Scientist: How does this nanobody sit on its target, a putative serine hydrolase from the FCB group?

Target: MQRITLPRTTQAASARPAPSASAAAGTSPTMVFLHESLGCIETWREFPAFLAEAAGLDAIVYDRLGYGLSAPMPDTPRGLDYLHIEAERLFRLLDILGIGEVVLFGHSDGGSIALLAAAMQPQRVRAVITEGAHVFVEEETLEGVRIAQALMAKTDLPVRLARYHGDKVARLTAAWIDTWLSPGFRDWNIETSLRAARCPALIIQGEADEYGTPAQVEAIVKGWGGTAEALLLPGARHTPHREATKAVMAATTAFLATALA

Starting nanobody: QVKLQQSGGGLVQPGGSLRLSCAASESLFSFYFMGWYRQAPGNQRELVATISRTGRTYYADSVKGRFTISRDNAKNTVYLQMNNLEPGDTAVYYCNLEESVGSIILKSYWGQGTQVTVSS

Predicted complex (target, then binder):
């Protein structure tokens, strides 16, 4: 499993030829883990290594730009397309690394990135697994973000996050909170984009998820261009891979055995 | 540090009702995810019911239709109304308050436990 951090400039390695999907044909796909809005490589704990081993796949985990040990976010404010921009950055990273085909495992907004990536380059994504992914904003989503905003002001949450993100905490948390609470983002919706996806998808959500309802899962499954299956986990909240690890591992490995056959 | 004070348990006949209460000392009560768990002798602690910050509820299959979780943010209290009690509901009941953001758990607190006994 490779652990990747991003420099401020992600220009292509001009001294290396870009890999092609056809050049990677006949190899197993690489599993890529996409962290949540406050996450990084370290917040996954052991889960990526356990899943990659169980699936028999090479894997990468990376800190998205602005997170963990990666460079700070660009000065450009986030817009309605910021998750598309994250998917484009993923593909640039894969090109630099010489990786052709992938399986994406995305958590929360990392799940939204995974869904978009599969729709944007369907020939490159062999399967998608998501946990607590969003395709539109709900009142539950807004309440969860408002609580996070209050906790940033009233608790040691900034100090705890600094263990992972260093001095980037204020910027990454403001980018998340200000974007999702903005009136312009209230109407954000990527459901129609999902029709372009062709790969199988496993859409996982905790039934007690505090950031979204099962309506997210229903919308993803209905709008997905390939085959999609839902897994609603009783009693799990927003982080099923920690809260119901055995169930997530069993479902994901069974799904991949079929999807990659 | 949050203190949780439970009350309302006891002995009841099958078909009876009890209401459990869990009062918190914390002024940030409305920010907590809340749940009730139970543990019978020799068994693992199991989830019974949860209530989100926005009032969405979840119930274990074994208690659906019989138990109701609710919260009163003005009184810093979470409740479990238990109707049509069965001998299989006999357990120590624990309330849980948890504060988390994404994958980061900030605080998790447990009540002292309340015995519920349903005797035939």
């Amino acid at each position: 499993m490779q652990r990747i951090t991003l420099p401020r400039t992600t220009q292509a390695a001009s001294a290396r030829p870009a890999p092609s999907a056809s050049a990677a044909a006949g190899t197993s796909p690489t599993m890529v883990f996409l962290h949540e809005s406050l996450g990084c490589i370290e917040t996954w704990r052991e889960f990526p290594a356990f899943l990659a081993e169980a699936a028999g796949l090479d894997a990468i985990v990376y800190d998205r730009l602005g997170y963990g040990l990666s460079a700070p976010m660009p000065d450009t404010p986030r817009g309605l397309d910021y998750l598309h921009i994250e998917a484009e950055r993923l593909f640039r990273l894969l090109d630099i690394l010489g990786i052709g085909e992938v399986v994406l495992f995305g958590h929360s907004d990392g799940g939204s990135i995974a869904l978009l990536a599969a729709a944007m380059q369907p020939q490159r994504v062999r399967a998608v697994i998501t946990e607590g992914a969003h395709v539109f904003v709900e009142e539950e989503t807004l309440e969860g973000v408002r609580i996070a905003q209050a906790l940033m002001a009233k608790t040691d949450l900034p100090v705890r996050l600094a263990r992972y993100h260093g001095d980037k905490v204020a910027r990454l948390t403001a980018a998340w909170i200000d974007t999702w609470l903005s009136p312009g983002f209230r109407d954000w919706n990527i459901e129609t984009s999902l029709r372009a996806a062709r790969c199988p998808a496993l859409i996982i959500q905790g039934e007690a998820d505090e950031y979204g309802t099962p309506a997210q899962v229903e919308a993803i499954v209905k709008g997905w261009g390939g085959t999609a299956e839902a897994l609603l986990l009783p009693g799990a909240r927003h982080t099923p891979h920690r809260e119901a690890t055995k169930a997530v591992m069993a479902a994901t490995t069974a799904f991949l055995a079929t999807a990659l056959a | 540090q949050v203190k949780l004070q439970q009350s309302g348990g006891g002995l009841v006949q099958p078909g009876g009702s009890l209401r459990l209460s869990c009062a918190a000392s914390e002024s940030l009560f409305s920010f907590y995810f809340m749940g009730w768990y139970r543990q019978a002798p020799g068994n693992q602690r199991e989830l019974v019911a949860t209530i989100s910050r926005t009032g969405r509820t979840y119930y274990a299959d074994s208690v659906k239709g019989r138990f109701t979780i609710s919260r009163d943010n003005a009184k810093n209290t979470v409740y479990l109304q238990m109707n049509n009690l069965e001998p299989g509901d006999t357990a120590v009941y624990y309330c849980n308050l948890e504060e988390s953001v994404g994958s980061i758990i900030l605080k998790s607190y447990w009540g002292q436990g309340t015995q519920v006994t349903v005797s035939s």

Colleague: Numbering each chain sequentially, CDR3 reaches target residues including Glu36, Leu151 and Leu157. CDR1 and CDR2 meet the helix around Ile147 and the loops around Asp209 and Arg237. These structures and outcomes are all computed, with no binding measured.

Scientist: Binder Glu98 in CDR3 forms a salt bridge with target Arg237. Would E98D leave binding unaffected?

Colleague: Yes, essentially, in the prediction. The shorter aspartate keeps the bridge, so either acid seems to serve. The parent sequence, our best so far, stays.

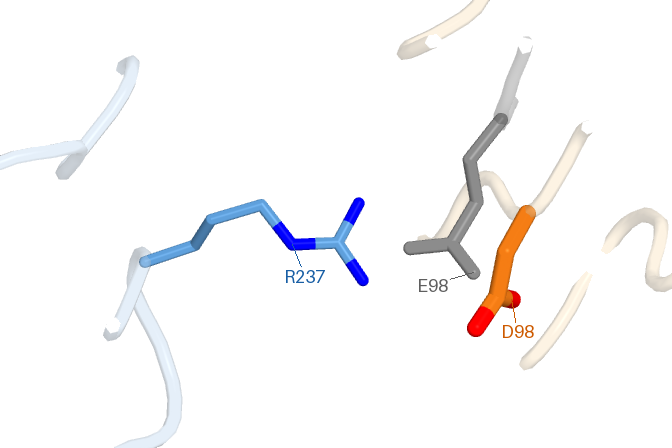
E98D beside target Arg237, with the old side chain gray, the new one orange and target residues blue. Dashes in these pictures mark polar contacts in a single prediction; some don't hold up in repeat predictions, and the text doesn't count them.

Scientist: In CDR2, Arg53 touches target Ile147, while Arg56 contacts Thr213 and hydrogen-bonds to the Asp209 and Gly212 backbone. Does R53K/R56L keep, gain or lose binding?

Colleague: It likely loses a great deal. No reliable pose emerges. Leucine cannot make those side-chain hydrogen bonds, which may matter, but this step doesn't separate the replacements.

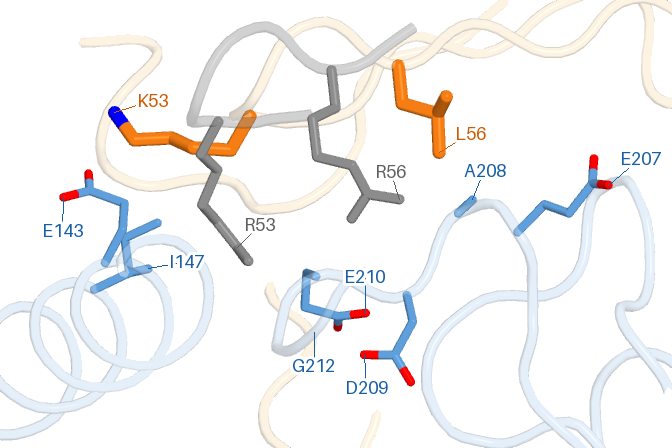
R53K/R56L with target Ile147, Asp209 and Gly212.

Scientist: Phe33 in CDR1 rests against target Ala208 and Arg237. What's the effect of F33V?

Colleague: Neutral, as modelled. Valine still reaches Arg237, suggesting the ring is dispensable. Binder Glu98 gains a bridge to target Arg242 but nears the like-charged Glu243.

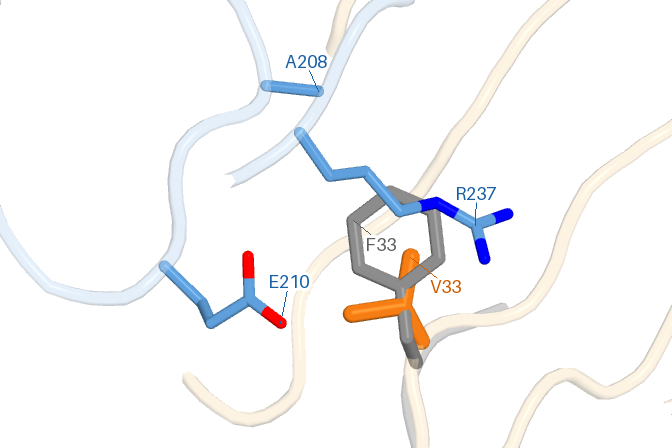
F33V with target Ala208, Glu210 and Arg237.

Scientist: Would R53S, removing the arginine against target Ile147, leave binding unchanged?

Colleague: Yes, predicted binding holds. Serine only grazes Ile147, and binder Tyr32 picks up target Leu151. The arginine apparently adds little, but the parent sequence stays.

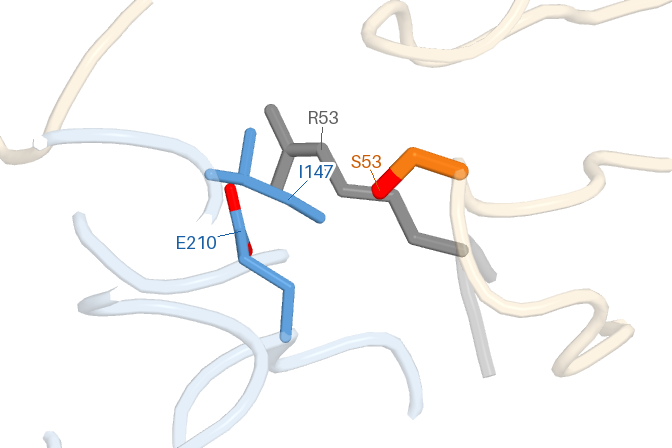
R53S with target Ile147 and Glu210.

Scientist: Ser100 in CDR3 just brushes target Glu210, Tyr211 and Arg237. Is S100L expected to keep, gain or lose binding?

Colleague: To lose binding. The pose becomes uncertain, so I can only infer that a branched, greasy side chain suits these charged surroundings poorly.

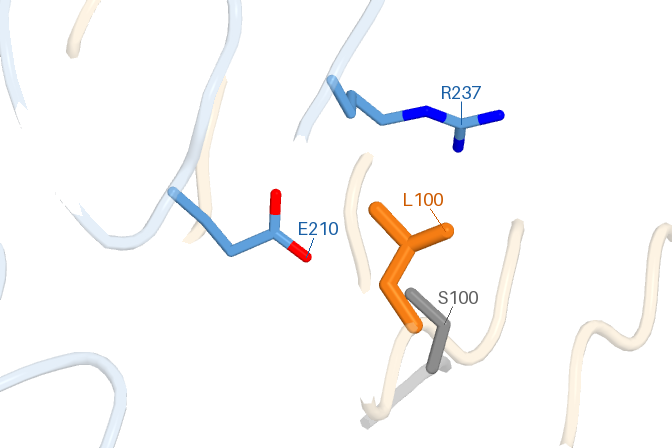
S100L with target Glu210 and Arg237.

Scientist: Its neighbour Glu99 lies against target Leu151. What does E99L do?

Colleague: Positive, and strongly so in the prediction. Leucine keeps that contact, binder Val101 joins it, and Glu98 approaches target Arg242 and Glu243. Exchanging a charge for hydrocarbon probably suits this hydrophobic spot. E99L enters the parent sequence.

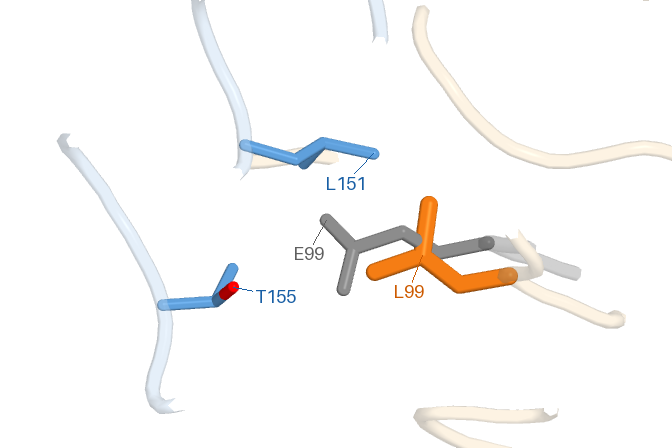
E99L with target Leu151 and Thr155.

Scientist: Arg53 still touches target Ile147. Is R53S without effect on this new parent sequence?

Colleague: No, binding is predicted to rise, and R53S is carried forward. Serine hardly meets Ile147, but binder Arg56 gains target Glu140, and Ser103 makes a backbone hydrogen bond to target Arg242. The benefit may be indirect, and it appears to depend on the background.

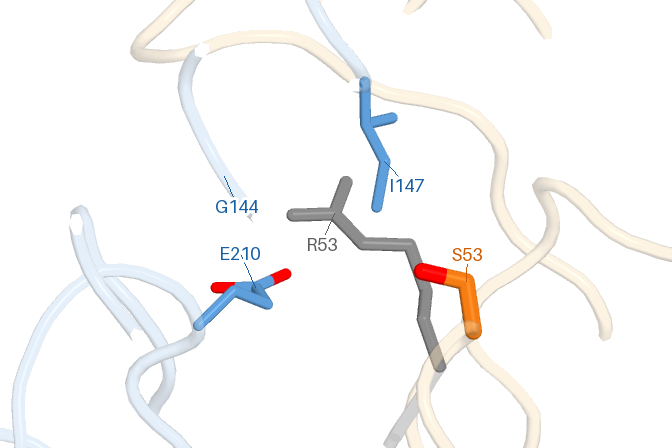
R53S with target Gly144, Ile147 and Glu210.

Scientist: Val101 in CDR3 nestles among target Ala148, Leu151 and Leu157. Does V101I keep, gain or lose binding?

Colleague: It likely loses binding. Isoleucine trades Leu157 for Leu38, and binder Leu106 leaves target Thr155. Despite new hydrogen bonds elsewhere, the extra bulk may unsettle a snug fit.

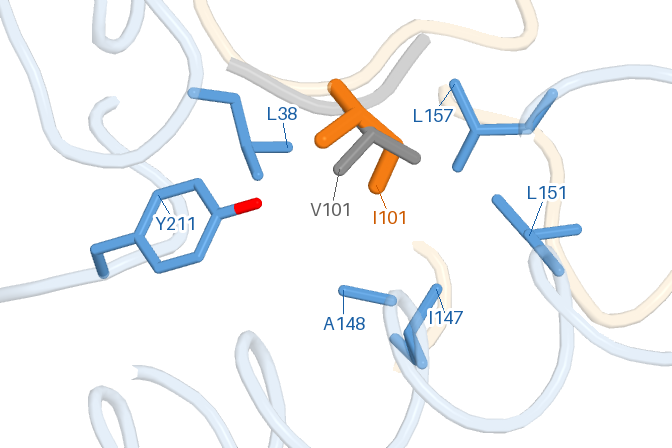
V101I with target Leu38, Ala148, Leu151 and Leu157.

Scientist: Arg56 now touches target Glu140 and hydrogen-bonds to the Asp209 backbone. Your word on R56F?

Colleague: Negative, by prediction. The ring lies against target Glu207 and Ala208 and cannot form that bond. This acidic stretch probably prefers a positively charged hydrogen-bond donor.

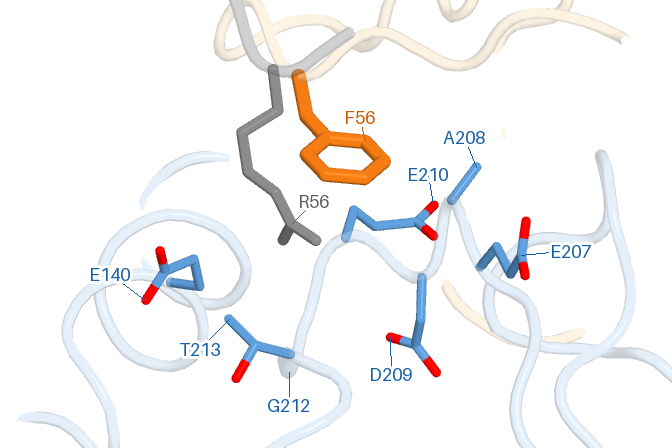
R56F with target Glu140, Glu207, Ala208 and Asp209.

Scientist: Tyr58 in CDR2 contacts target Glu207, and Val101 sits among Ala148, Leu151 and Leu157. Would Y58L/V101R leave binding alone?

Colleague: No, modelled binding drops sharply. Leu58 touches Glu207 and Ala208. Arg101 bridges to target Glu210 but abandons both leucines, and framework Leu47 loses target Gly235. Giving up that hydrophobic fit could be costly, though either replacement may contribute.

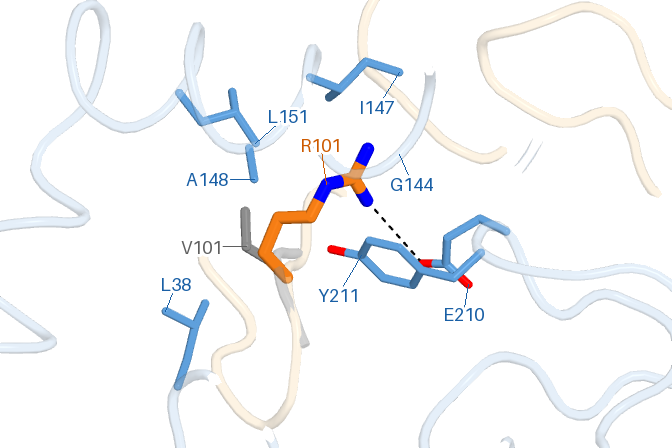
V101R with target Ala148, Leu151, Glu210 and Tyr211.

Scientist: Phe31 in CDR1 covers target Ala150, Leu151 and Lys154. Is F31L likely to keep, gain or lose binding?

Colleague: Likely to keep it. Leucine loses Lys154 but retains the other two, so a smaller hydrophobic side chain seems enough. The parent sequence is unchanged.

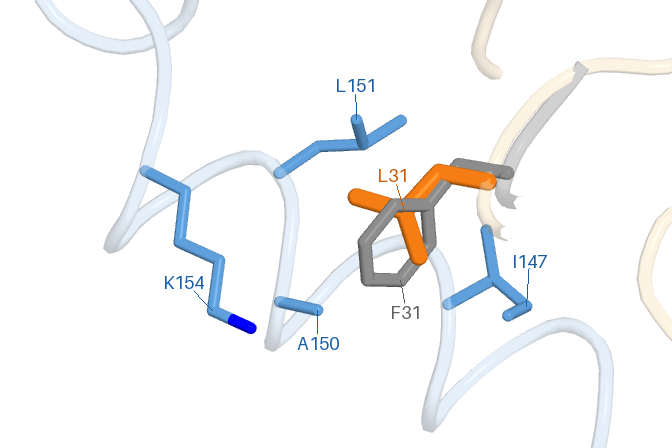
F31L with target Ile147, Ala150, Leu151 and Lys154.

Scientist: In CDR3, Ser100 skims target Leu151 and Glu210, while Gly102 skims Glu36, Tyr211 and Thr239. What's the effect of S100R/G102M?

Colleague: Positive, as computed, and both join the parent sequence. Arg100 bridges to target Glu243, although it also lies against the like-charged Arg237. Met102 reaches target Glu36, Leu38, Trp176, Tyr211 and His238, with a backbone hydrogen bond to Tyr211. Filling that space and pairing charges could both help, so neither gets sole credit.

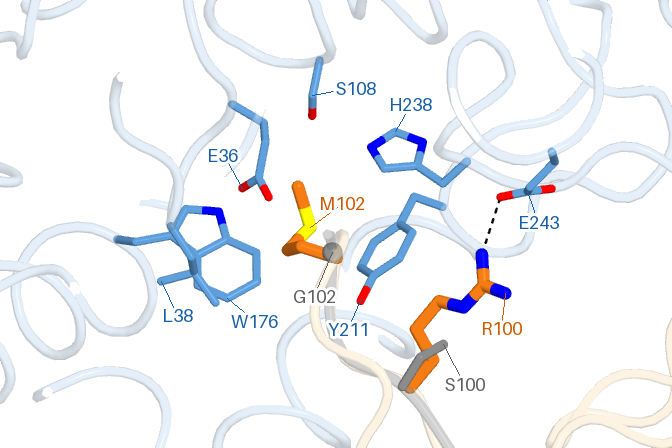
S100R/G102M with target Glu36, Leu38, Trp176, Tyr211, His238 and Glu243.

Scientist: Tyr58 now spans target Glu207, Pro234 and Gly235. Is it true that Y58H makes no difference?

Colleague: Essentially yes, in the model. Histidine keeps only Glu207, suggesting the other contacts contribute little. Tyrosine stays.

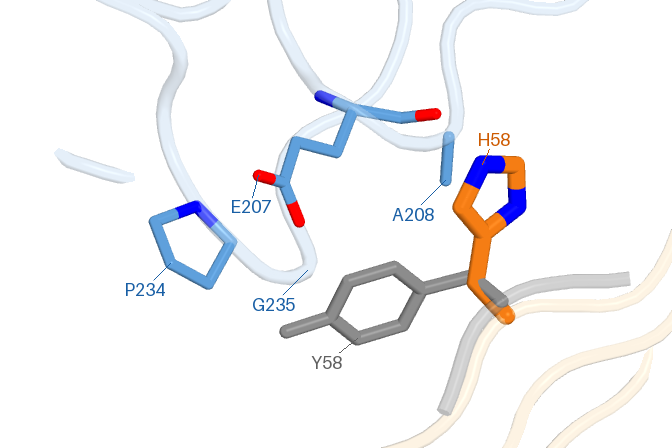
Y58H with target Glu207, Pro234 and Gly235.

Scientist: Leu99 sits against target Leu151. Does L99F keep, gain or lose binding?

Colleague: It is expected to lose binding. Phenylalanine still meets Leu151, but binder Phe31 no longer does. The ring may crowd that spot, so size seems to matter alongside hydrophobicity.

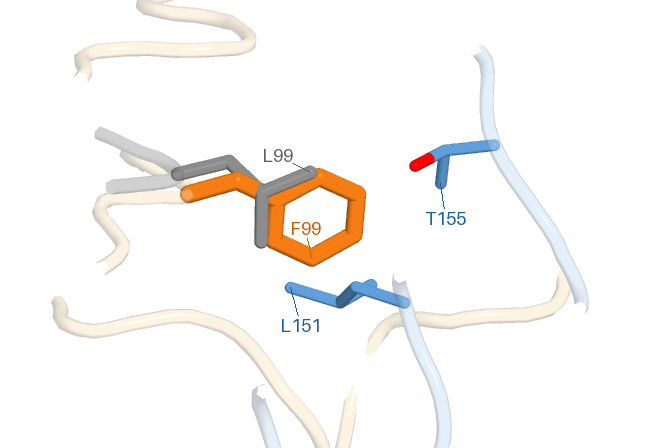
L99F with target Leu151 and Thr155.

Scientist: Phe31 lies along target Ile147, Ala150, Leu151 and Lys154, and Ser103 in CDR3 hydrogen-bonds to target Glu36. A verdict on F31Y/S103G?

Colleague: Neutral, as predicted. Tyrosine preserves the ring's contacts, while glycine loses the Glu36 bonds. Those may be dispensable, unless the replacements offset each other. Neither is retained.

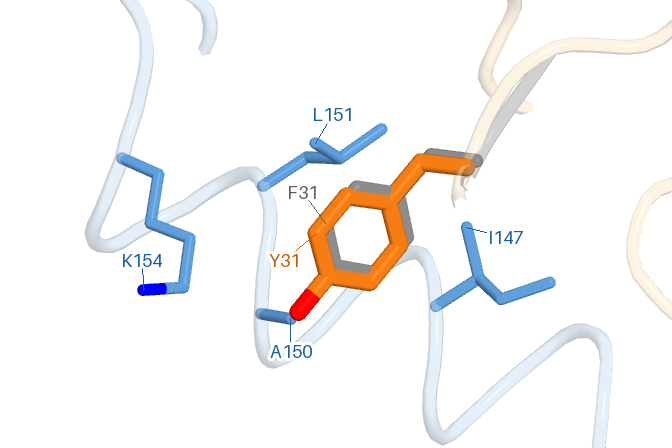
F31Y with target Ile147, Ala150, Leu151 and Lys154.

Scientist: With Phe31 on that same helix and Phe33 against target Arg237, would F31Y/F33V leave binding unaffected?

Colleague: Yes, predicted binding is about level. Tyr31 keeps the helix contacts, Val33 touches Arg237 and Glu210, and binder Tyr58 hydrogen-bonds to the target's Gly235 backbone. Both CDR1 positions seem tolerant, and the parent sequence stands.

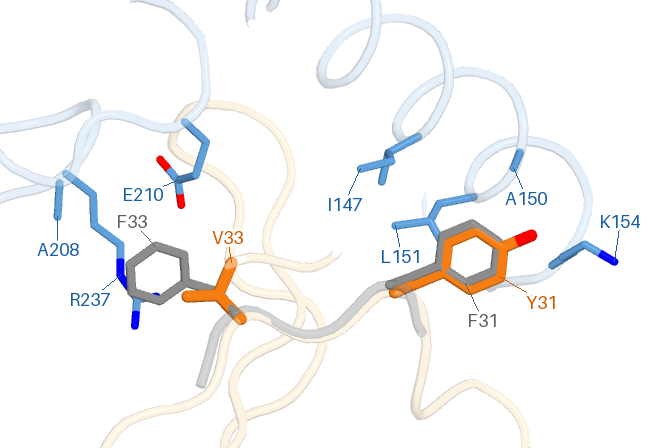
F31Y/F33V with target Ile147, Leu151, Glu210 and Arg237.

Scientist: Which design comes out best?

Colleague: The one carrying R53S/E99L/S100R/G102M, predicted to bind far better than the start, with a confidently modelled interface.

Final nanobody: QVKLQQSGGGLVQPGGSLRLSCAASESLFSFYFMGWYRQAPGNQRELVATISSTGRTYYADSVKGRFTISRDNAKNTVYLQMNNLEPGDTAVYYCNLELRVMSIILKSYWGQGTQVTVSS

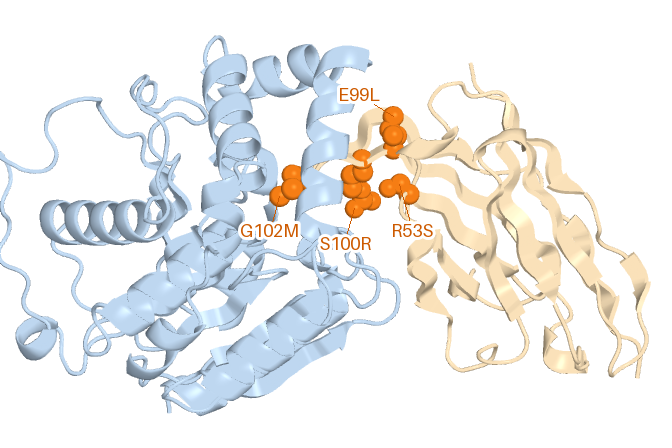
The final complex, with the target pale blue, the binder pale orange and side chains that differ from the start as orange spheres.

Scientist: So what does this target want from a binder?

Colleague: The predictions favor a closely fitted, largely hydrophobic CDR3, with Leu99 on target Leu151 and Val101 among Ala148, Leu151 and Leu157. They favor Arg100 and Met102 as a pair, reaching target Glu243 and the space by Trp176 and Tyr211. In CDR2, they prefer arginine at 56, hydrogen-bonding to the target's Asp209 backbone, and a small serine at 53 once Leu99 is present.

Either acid at binder position 98 pairs with target Arg237, and positions 31, 33 and 58 accept some variation. The predictions argue against a hydrophobic residue at 56, leucine at 100, glutamate or phenylalanine at 99, and side chains larger than valine at 101.